The target was the energy transducer TonB from Prevotella sp., or possibly one domain of it. In Gram-negative bacteria, TonB relays energy to transporters in the outer membrane.

Target sequence: MKTINCIIMLLGMCMTINAQGLKTYSAHISVMKVEKKVEDKVFDVVEQYPSFPGGEGAMFSYISNNLQYPEKAQKNGIQGRVFIKFIVEKDGSISNVEVNRSVDPDLDNEAMRVIKNMPKWNPAKQNGTEVRAYYYVPVAFRLK

The site took in loop residues Asp44 to Glu47 and Tyr49, helical residues Glu56, Met59 and Phe60, and strand residues Arg81, Phe83, Asn100, Arg101, Tyr135, Tyr136 and Pro138. The binder was a 112-residue nanobody.

Starting sequence: EVQLVESGGGLVQAGGSLRLSCVASGISPIVLFRAWYRQPPGNERDWVATIEFSEIKYADSVKGRFTVSRDNAKNTLYLQMNSLEPEDTATYYCWDILNEIWGQGTLVTVSS

Backbone model:
Amino acid sequence: MKTINCIIMLLGMCMTINAQGLKTYSAHISVMKVEKKVEDKVFDVVEQYPSFPGGEGAMFSYISNNLQYPEKAQKNGIQGRVFIKFIVEKDGSISNVEVNRSVDPDLDNEAMRVIKNMPKWNPAKQNGTEVRAYYYVPVAFRLK
Amino acid sequence: EVQLVESGGGLVQAGGSLRLSCVASGISPIVLFRAWYRQPPGNERDWVATIEFSEIKYADSVKGRFTVSRDNAKNTLYLQMNSLEPEDTATYYCWDILNEIWGQGTLVTVSS
């Protein structure tokens, strides 16, 4: 019985599967990681940063209109500015939303919710080409 | 590692002008969120100005005399200081709001 092993990722070529399922799983996982790394450059500094549709004023209006002050934080007088880090994808979608600077767990969660629900952005550009880029948005919680 | 480098400080007579620069070295923080502070000799660090996106705010003591600007492609923040007074004598620091990183500072001395 001949067993054909194919190291797809290391060789970048063969998709032939053999009877040794465990080796196949390892090679498959490795290929996925390498392909993601090669395709996943995310820019920190760009010639043209991503923008919210309608500009910065529209972005802050969106946040203000959609922000829901968590009741526990409000009762306890907790205020502050949560900084949310995310990726704006080449198609303007938002991914990898995470807290960059925390204030309070409830405020952090609400800030992330508002960012995750944003419409598509205008993507960043580098050398005239849409690129993936990091972006940071402060979400302010202030009691009147 | 990212560092902020201030430059443009020096000795200037009262009424004069200076332009300070703050540039990030390496893979840099986004210039959209920076601030200028100053530390007069023997005193604590005082806030001067903040830029967040396109919004700029100034301390009352510098309004109308100081202007913040930036060059996004160069990841550089500027502080144009006009009508300088001896009370403006200080080491001026750039602060990256997101990463909480200080620059090394640039000394401004305003002589009477």
């Amino acid at each position: 019985m001949k067993t054909i092993n194919c190291i797809i990722m290391l060789l970048g070529m063969c998709m032939t599967i053999n009877a040794q399922g465990l080796k196949t799983y390892s090679a498959h996982i490795s290929v996925m990681k390498v392909e993601k790394k090669v395709e996943d450059k995310v820019f920190d500094v760009v010639e043209q940063y991503p923008s919210f549709p309608g500009g910065e004023g529209a972005m802050f209006s969106y946040i203000s209109n959609n922000l829901q002050y968590p009741e526990k934080a409000q009762k306890n007088g907790i205020q502050g500015r949560v900084f949310i880090k995310f990726i704006v994808e080449k198609d303007g979608s938002i991914s990898n939303v995470e807290v960059n600077r925390s204030v309070d767990p409830d405020l952090d969660n609400e800030a992330m919710r508002v960012i995750k629900n944003m419409p598509k952005w205008n993507p960043a550009k580098q050398n005239g080409t849409e690129v993936r880029a990091y972006y940071y948005v402060p979400v302010a919680f202030r009691l009147k | 590692e990212v560092q902020l480098v201030e430059s443009g400080g020096g000795l200037v007579q009262a009424g004069g002008s200076l332009r300070l620069s703050c540039v990030a070295s390496g893979i840099s923080p986004i210039v959209l969120f920076r601030a200028w502070y100053r530390q007069p000799p023997g005193n604590e660090r005082d806030w001067v100005a903040t830029i967040e996106f396109s919004e700029i705010k100034y301390a009352d003591s510098v309004k109308g005399r100081f202007t913040v600007s930036r060059d996004n492609a160069k990841n550089t923040l500027y502080l144009q200081m006009n009508s300088l007074e001896p009370e403006d004598t200080a080491t001026y620091y750039c602060w990256d709001i997101l990463n909480e990183i200080w620059g090394q500072g640039t000394l401004v001395t305003v002589s009477s």

Numbering runs sequentially along each chain, with no antibody scheme. Every structure and binding outcome here was computed, and none was measured. Each mutant was made from the best design so far, called the reference, and compared with it. The starting nanobody had no reliable predicted placement on TonB.

Leu98Tyr, in the binder's CDR3, was flagged by the prediction as probably looser than the reference. Tyrosine replaced a branched aliphatic side chain with a larger ring bearing a hydroxyl. Neither version docked convincingly, so no contact could account for the difference.

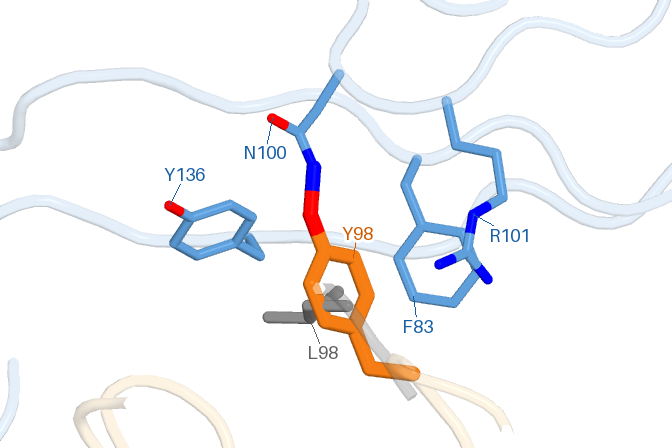
Leu98Tyr with target Phe83, Asn100, Arg101 and Tyr136, showing the old side chain in gray, the new one in orange and the target in blue. In every panel, a dashed line is a polar contact in that particular model; the text goes by what most predictions agree on, which may be fewer bonds.

What Ser54Leu did, in the prediction, was reduce binding. This CDR2 substitution gave up a small hydrogen-bonding group for hydrophobic bulk, and the nanobody's placement remained uncertain.

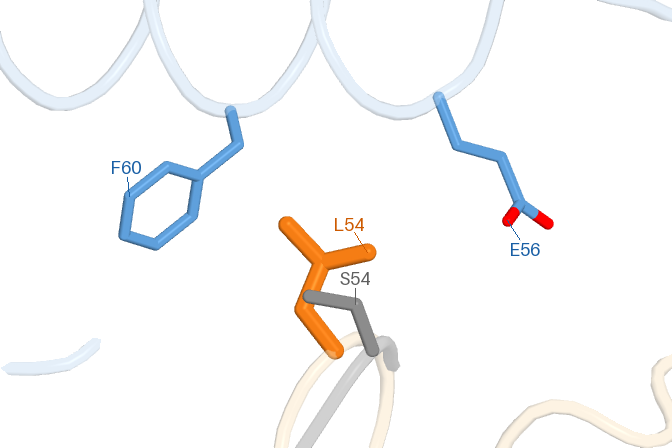
Ser54Leu with target Glu56 and Phe60, the old binder overlaid on the new pose.

Phe53Arg, also in CDR2, seemed to hurt predicted binding. Arginine's flexible, charged side chain is costly to bury without an acidic partner, but the structures were too uncertain to show whether that mattered.

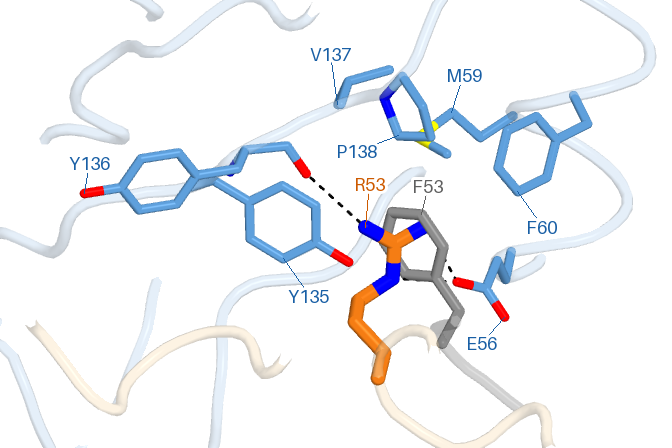
Phe53Arg with target Glu56, Met59, Phe60, Tyr135 and Pro138.

By the model's reckoning, Ile30Val/Phe53His/Ser54His/Glu100Arg was a weaker binder than the reference. It shortened a CDR1 side chain, put two imidazoles in CDR2 and reversed a CDR3 charge. No single substitution could be blamed.

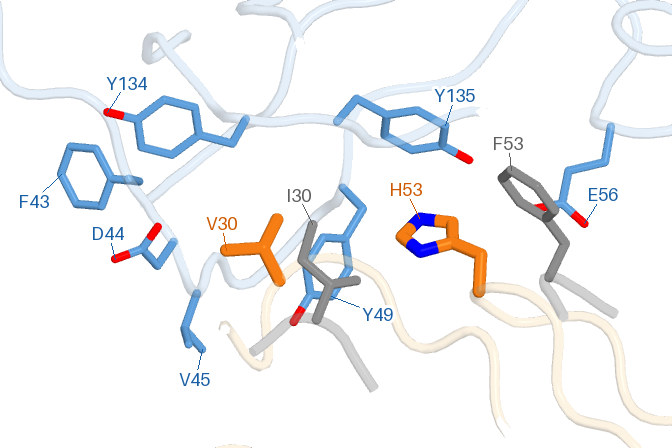
Phe53His and Ile30Val with target Asp44, Tyr49, Glu56 and Tyr135.

The binder with Glu52Gln was predicted to underperform the reference. Glutamine kept nearly the same shape at this CDR2 position while removing the negative charge. That suggested the charge was useful, although no partner could be identified from these structures.

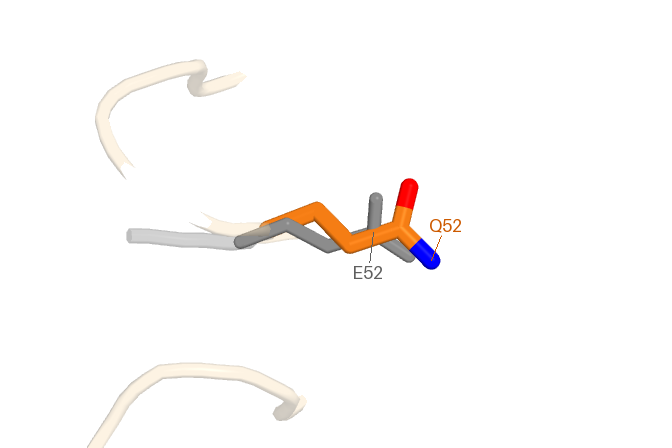
Glu52Gln, with the old binder overlaid on the new pose and no target residue near enough to draw.

The Ser28Gly/Ile30Tyr/Phe33Ser/Phe53Asn mutant was dropped, as it was expected to bind worse. Two phenylalanines, one each in CDR1 and CDR2, became small polar residues, while CDR1 gained a glycine and a tyrosine. Lost hydrophobic surface was one possible cause, but no trustworthy pose supported it.

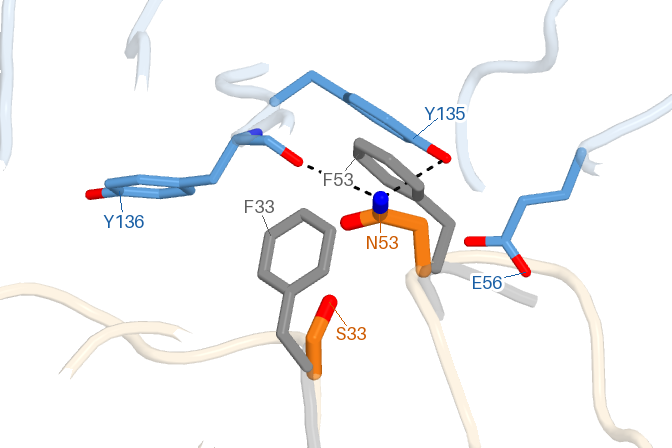
Phe53Asn and Phe33Ser with target Glu56, Tyr135 and Tyr136, the old binder overlaid on the new pose.

Ser54Tyr was marked as probably looser in the prediction. Tyrosine retained a hydroxyl but carried it much farther from the CDR2 backbone, on a bulky ring. As with leucine here, the binding mode stayed unresolved.

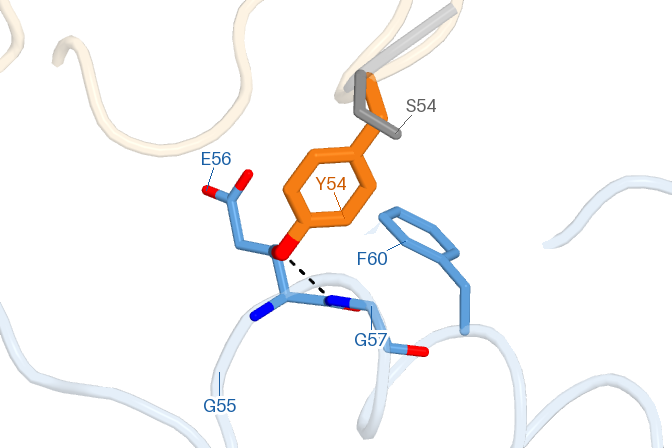
Ser54Tyr with target Gly55, Glu56, Gly57 and Phe60, the old binder overlaid on the new pose.

The effect of Ile30Asp was to reduce computed binding. A hydrophobic CDR1 side chain became a short carboxylate, which is hard to strip of water. There were no dependable contacts against which to test that explanation.

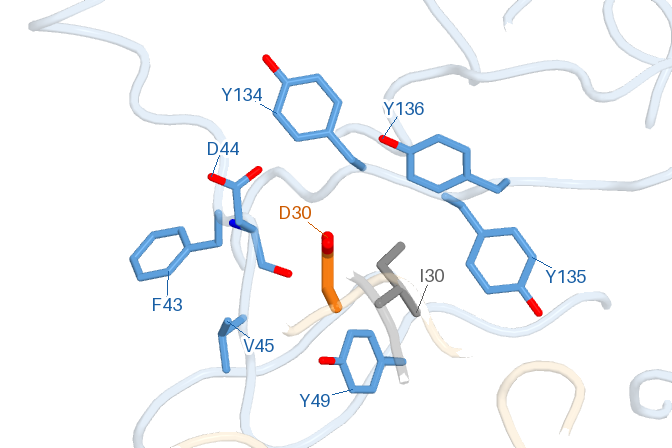
Ile30Asp with target Asp44, Val45, Tyr49 and Tyr136.

Glu100Trp appeared to harm modelled binding. It replaced a CDR3 acid with a large indole, giving up any chance of a salt bridge at that position. The nanobody still lacked a convincing orientation.

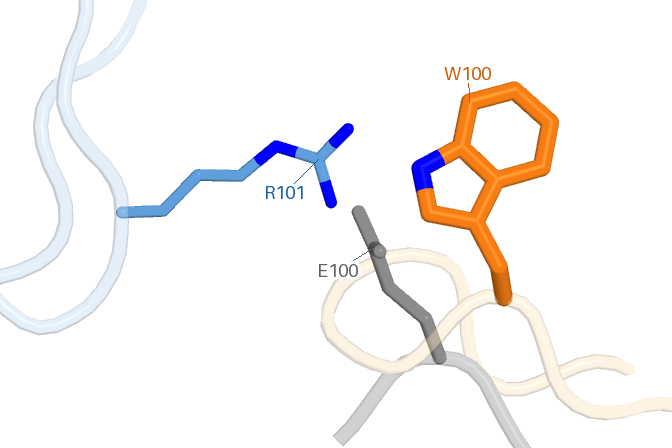
Glu100Trp with target Arg101.

As the model judged it, Ser54Ala was a weaker predicted binder than the reference. Alanine removed only the hydroxyl, so excess bulk could not explain every loss at this position. Together with leucine and tyrosine, it suggested that a hydroxyl close to the backbone mattered, though no reliable contact showed this.

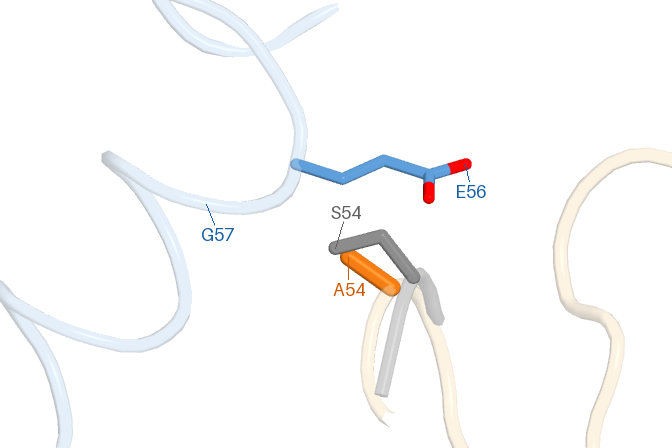
Ser54Ala with target Glu56 and Gly57, the old binder overlaid on the new pose.

The binder carrying Ile30Trp fell short of the reference in predicted binding. A large aromatic ring in CDR1 thus failed to help, as the small acid had, and the uncertain structures offered no reason.

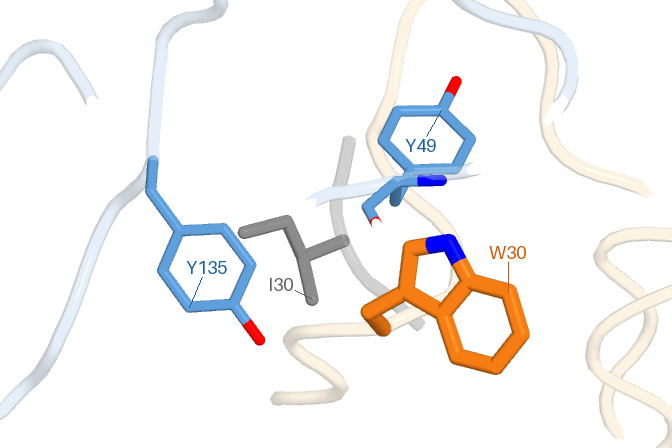
Ile30Trp with target Tyr49 and Tyr135, the old binder overlaid on the new pose.

Ile30Val/Phe33Ile/Ser54Thr/Glu100Gln was set aside as a poorer predicted binder. The substitutions were fairly conservative, but between them they removed a CDR1 ring and a CDR3 charge and added branching in CDR2. Their effects could not be separated.

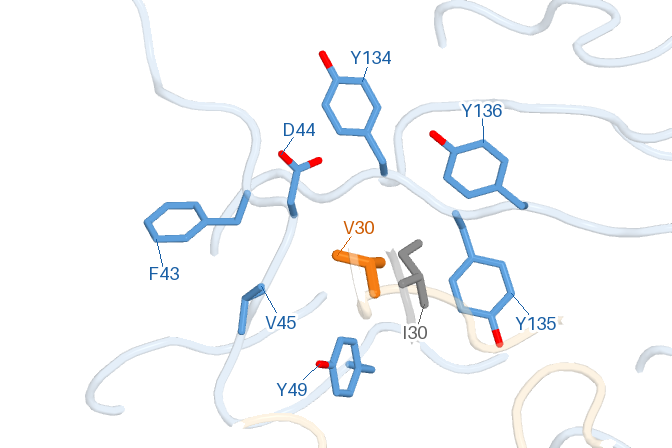
Ile30Val with target Asp44, Val45, Tyr49 and Tyr136.

Ile30Glu/Phe53Leu/Leu98Pro/Glu100Arg was predicted to bind more loosely than the reference. It added an acid to CDR1, trimmed a CDR2 side chain, and gave CDR3 both a reversed charge and a proline, which lacks a backbone hydrogen-bond donor. With no settled pose, the result said little about any one substitution.

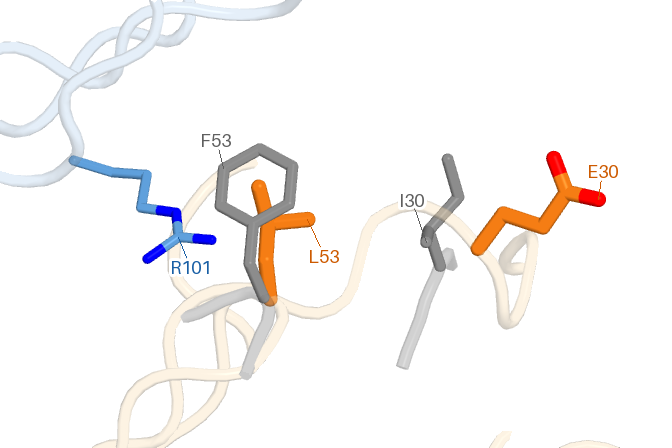
Phe53Leu and Ile30Glu with target Arg101, the old binder overlaid on the new pose.

What Glu55Ser did was boost predicted binding, and this mutant became the reference. The nanobody now had an interpretable pose, yet the new CDR2 serine made no consistent contact with TonB. The benefit was presumably indirect. Removing an acid may have eased repulsion from target Glu56, which the binder's Phe53 touched, but the contacts did not establish this.

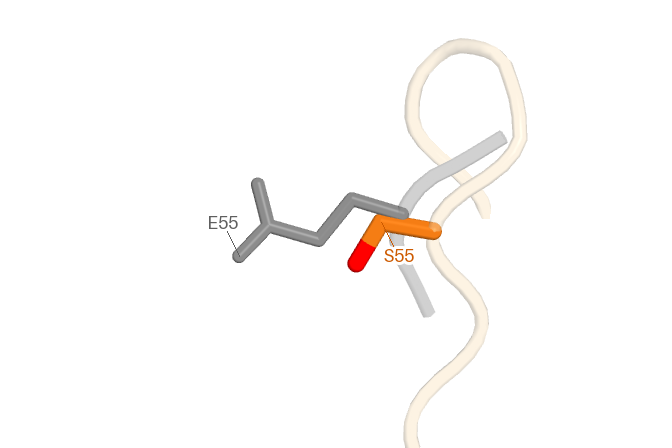
Glu55Ser, with no target residue near enough to draw.

Phe53Leu, added to that reference, seemed to help predicted binding greatly and was carried forward. Phenylalanine had rested against target Glu56, Met59, Phe60, Tyr135 and Pro138. Leucine kept Glu56, Phe60 and Tyr135, and elsewhere the binder's Leu32 gained packing against target Tyr49.

A smaller but still hydrophobic side chain may have let CDR1 settle closer, which would also fit the earlier failure of arginine. The same leucine had appeared in a weaker predicted binder, but alongside three other substitutions and without Ser55. Testing it alone revealed its value in this background.

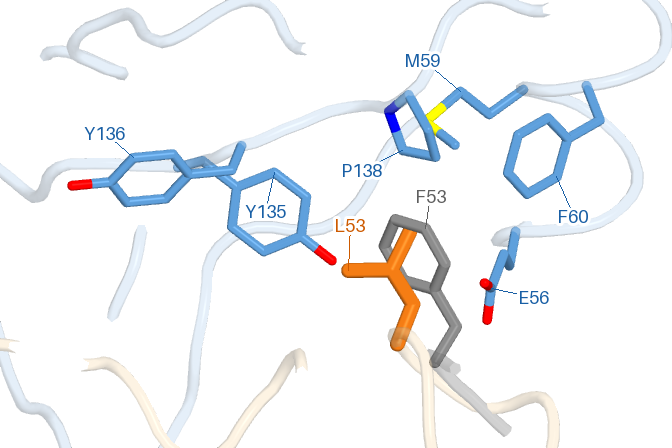
Phe53Leu with target Glu56, Met59, Phe60, Tyr135, Tyr136 and Pro138.

By the model's reckoning, Leu98Thr was a far weaker binder than the reference. In CDR3, leucine had packed against target Phe83 and Tyr136 and made a backbone hydrogen bond to target Arg101. Threonine kept that bond and the Phe83 contact but no longer reached Tyr136. The binder's Ile27 and Ala73 also lost their respective contacts with target Asp44 and Glu47.

Leucine probably had the length and nonpolar shape to span both aromatic rings. Since tyrosine had also fared worse here, fit seemed more important than size alone.

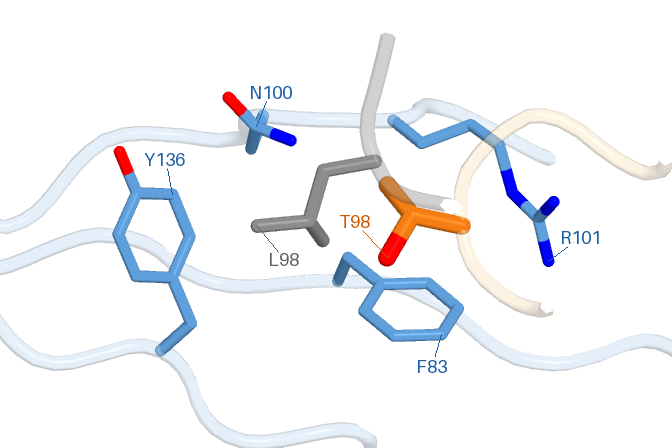
Leu98Thr with target Phe83, Asn100, Arg101 and Tyr136.

The binder with Leu32Gln was predicted to underperform the reference by a wide margin. This CDR1 leucine had lain against target Tyr49 and Tyr135, whereas glutamine only grazed them. The pose shifted, and binder residues Ile27, Ile30 and Ala73 lost their packing on target Asp44, Tyr136 and Glu47, respectively. A polar amide was probably a poor substitute against the two rings, and the wider losses suggested that Leu32 anchored the surrounding interface.

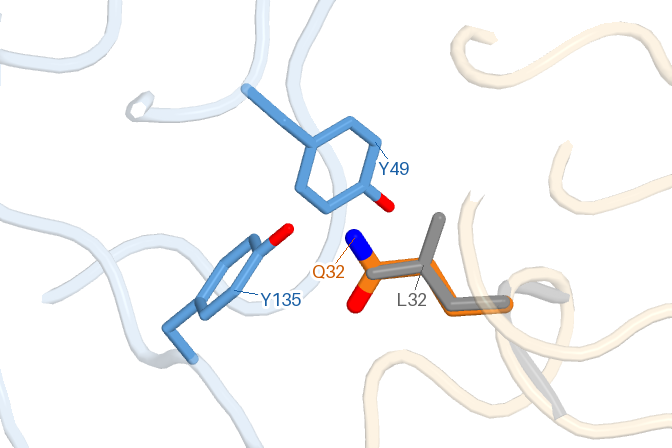
Leu32Gln with target Tyr49 and Tyr135.

The Ser28Gly/Pro29Gly/Ile30Thr/Arg34Met mutant was kept, as it was computed to bind better. All four substitutions lay in CDR1. Ser28 and Pro29 had made no lasting contacts, while Gly28 lightly brushed target Asp44 and Tyr136, and Gly29 brushed target Val45. Ile30 had packed against target Tyr49 and Tyr136, but Thr30 lay against target Asp44, which the binder's Ile27 no longer touched. Position 34 made no persistent contact as either arginine or methionine.

The glycines may have freed the loop to follow the target's surface more closely. No mutant isolated any of these substitutions, so the gain belonged to the group.

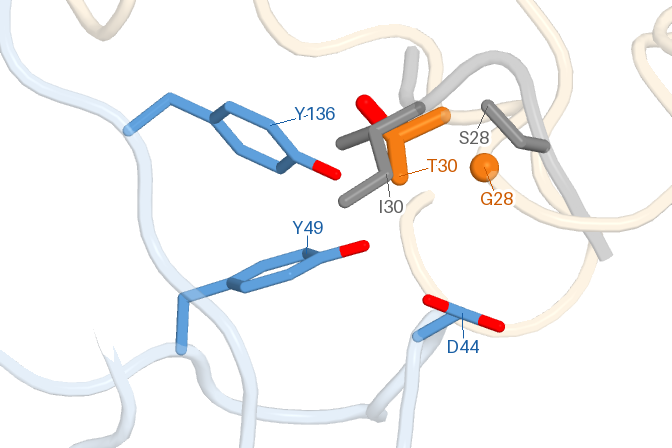
Ile30Thr and Ser28Gly with target Asp44, Tyr49 and Tyr136.

That mutant was the best design overall, carrying Ser28Gly/Pro29Gly/Ile30Thr/Arg34Met/Phe53Leu/Glu55Ser. Its predicted binding was far better than that of the starting nanobody, and its interface was modelled with confidence.

Final sequence: EVQLVESGGGLVQAGGSLRLSCVASGIGGTVLFMAWYRQPPGNERDWVATIELSSIKYADSVKGRFTVSRDNAKNTLYLQMNSLEPEDTATYYCWDILNEIWGQGTLVTVSS

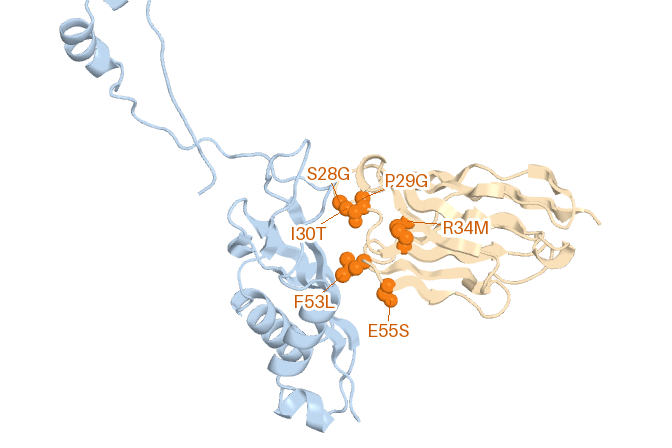
The whole final complex, with TonB in pale blue, the nanobody in pale orange and side chains that differ from the start as orange spheres.

The predictions favored hydrophobic side chains fitted to TonB's aromatic residues. The strongest evidence concerned three binder leucines: Leu32 against target Tyr49 and Tyr135, Leu53 against target Glu56, Phe60 and Tyr135, and Leu98 against target Phe83 and Tyr136. The binder's Phe33, never varied alone, added packing on target Phe83, Tyr136 and Pro138.

Polar contacts complemented this packing. Binder Glu52 and Glu100 formed salt bridges with target Arg81 and Arg101, respectively, and binder Ser54 hydrogen-bonded to target Glu56, which in hindsight offered reasons for the early losses at those positions. The backbones of binder Ile97 and Leu98 also bonded to target Arg101. Along the target's loop, binder Thr30 met Asp44, framework Asn75 met Val45, and framework Asn72 packed against Glu47 and Tyr49 while hydrogen-bonding to the Glu47 backbone.

The predictions therefore favored keeping the three leucines, acids at binder positions 52 and 100, serine at 54 and 55, and the glycine-rich CDR1 as a unit. They disfavored polar replacements at 32 and 98, arginine at 53, glutamate at 55, and added bulk at 30, 54 or 98.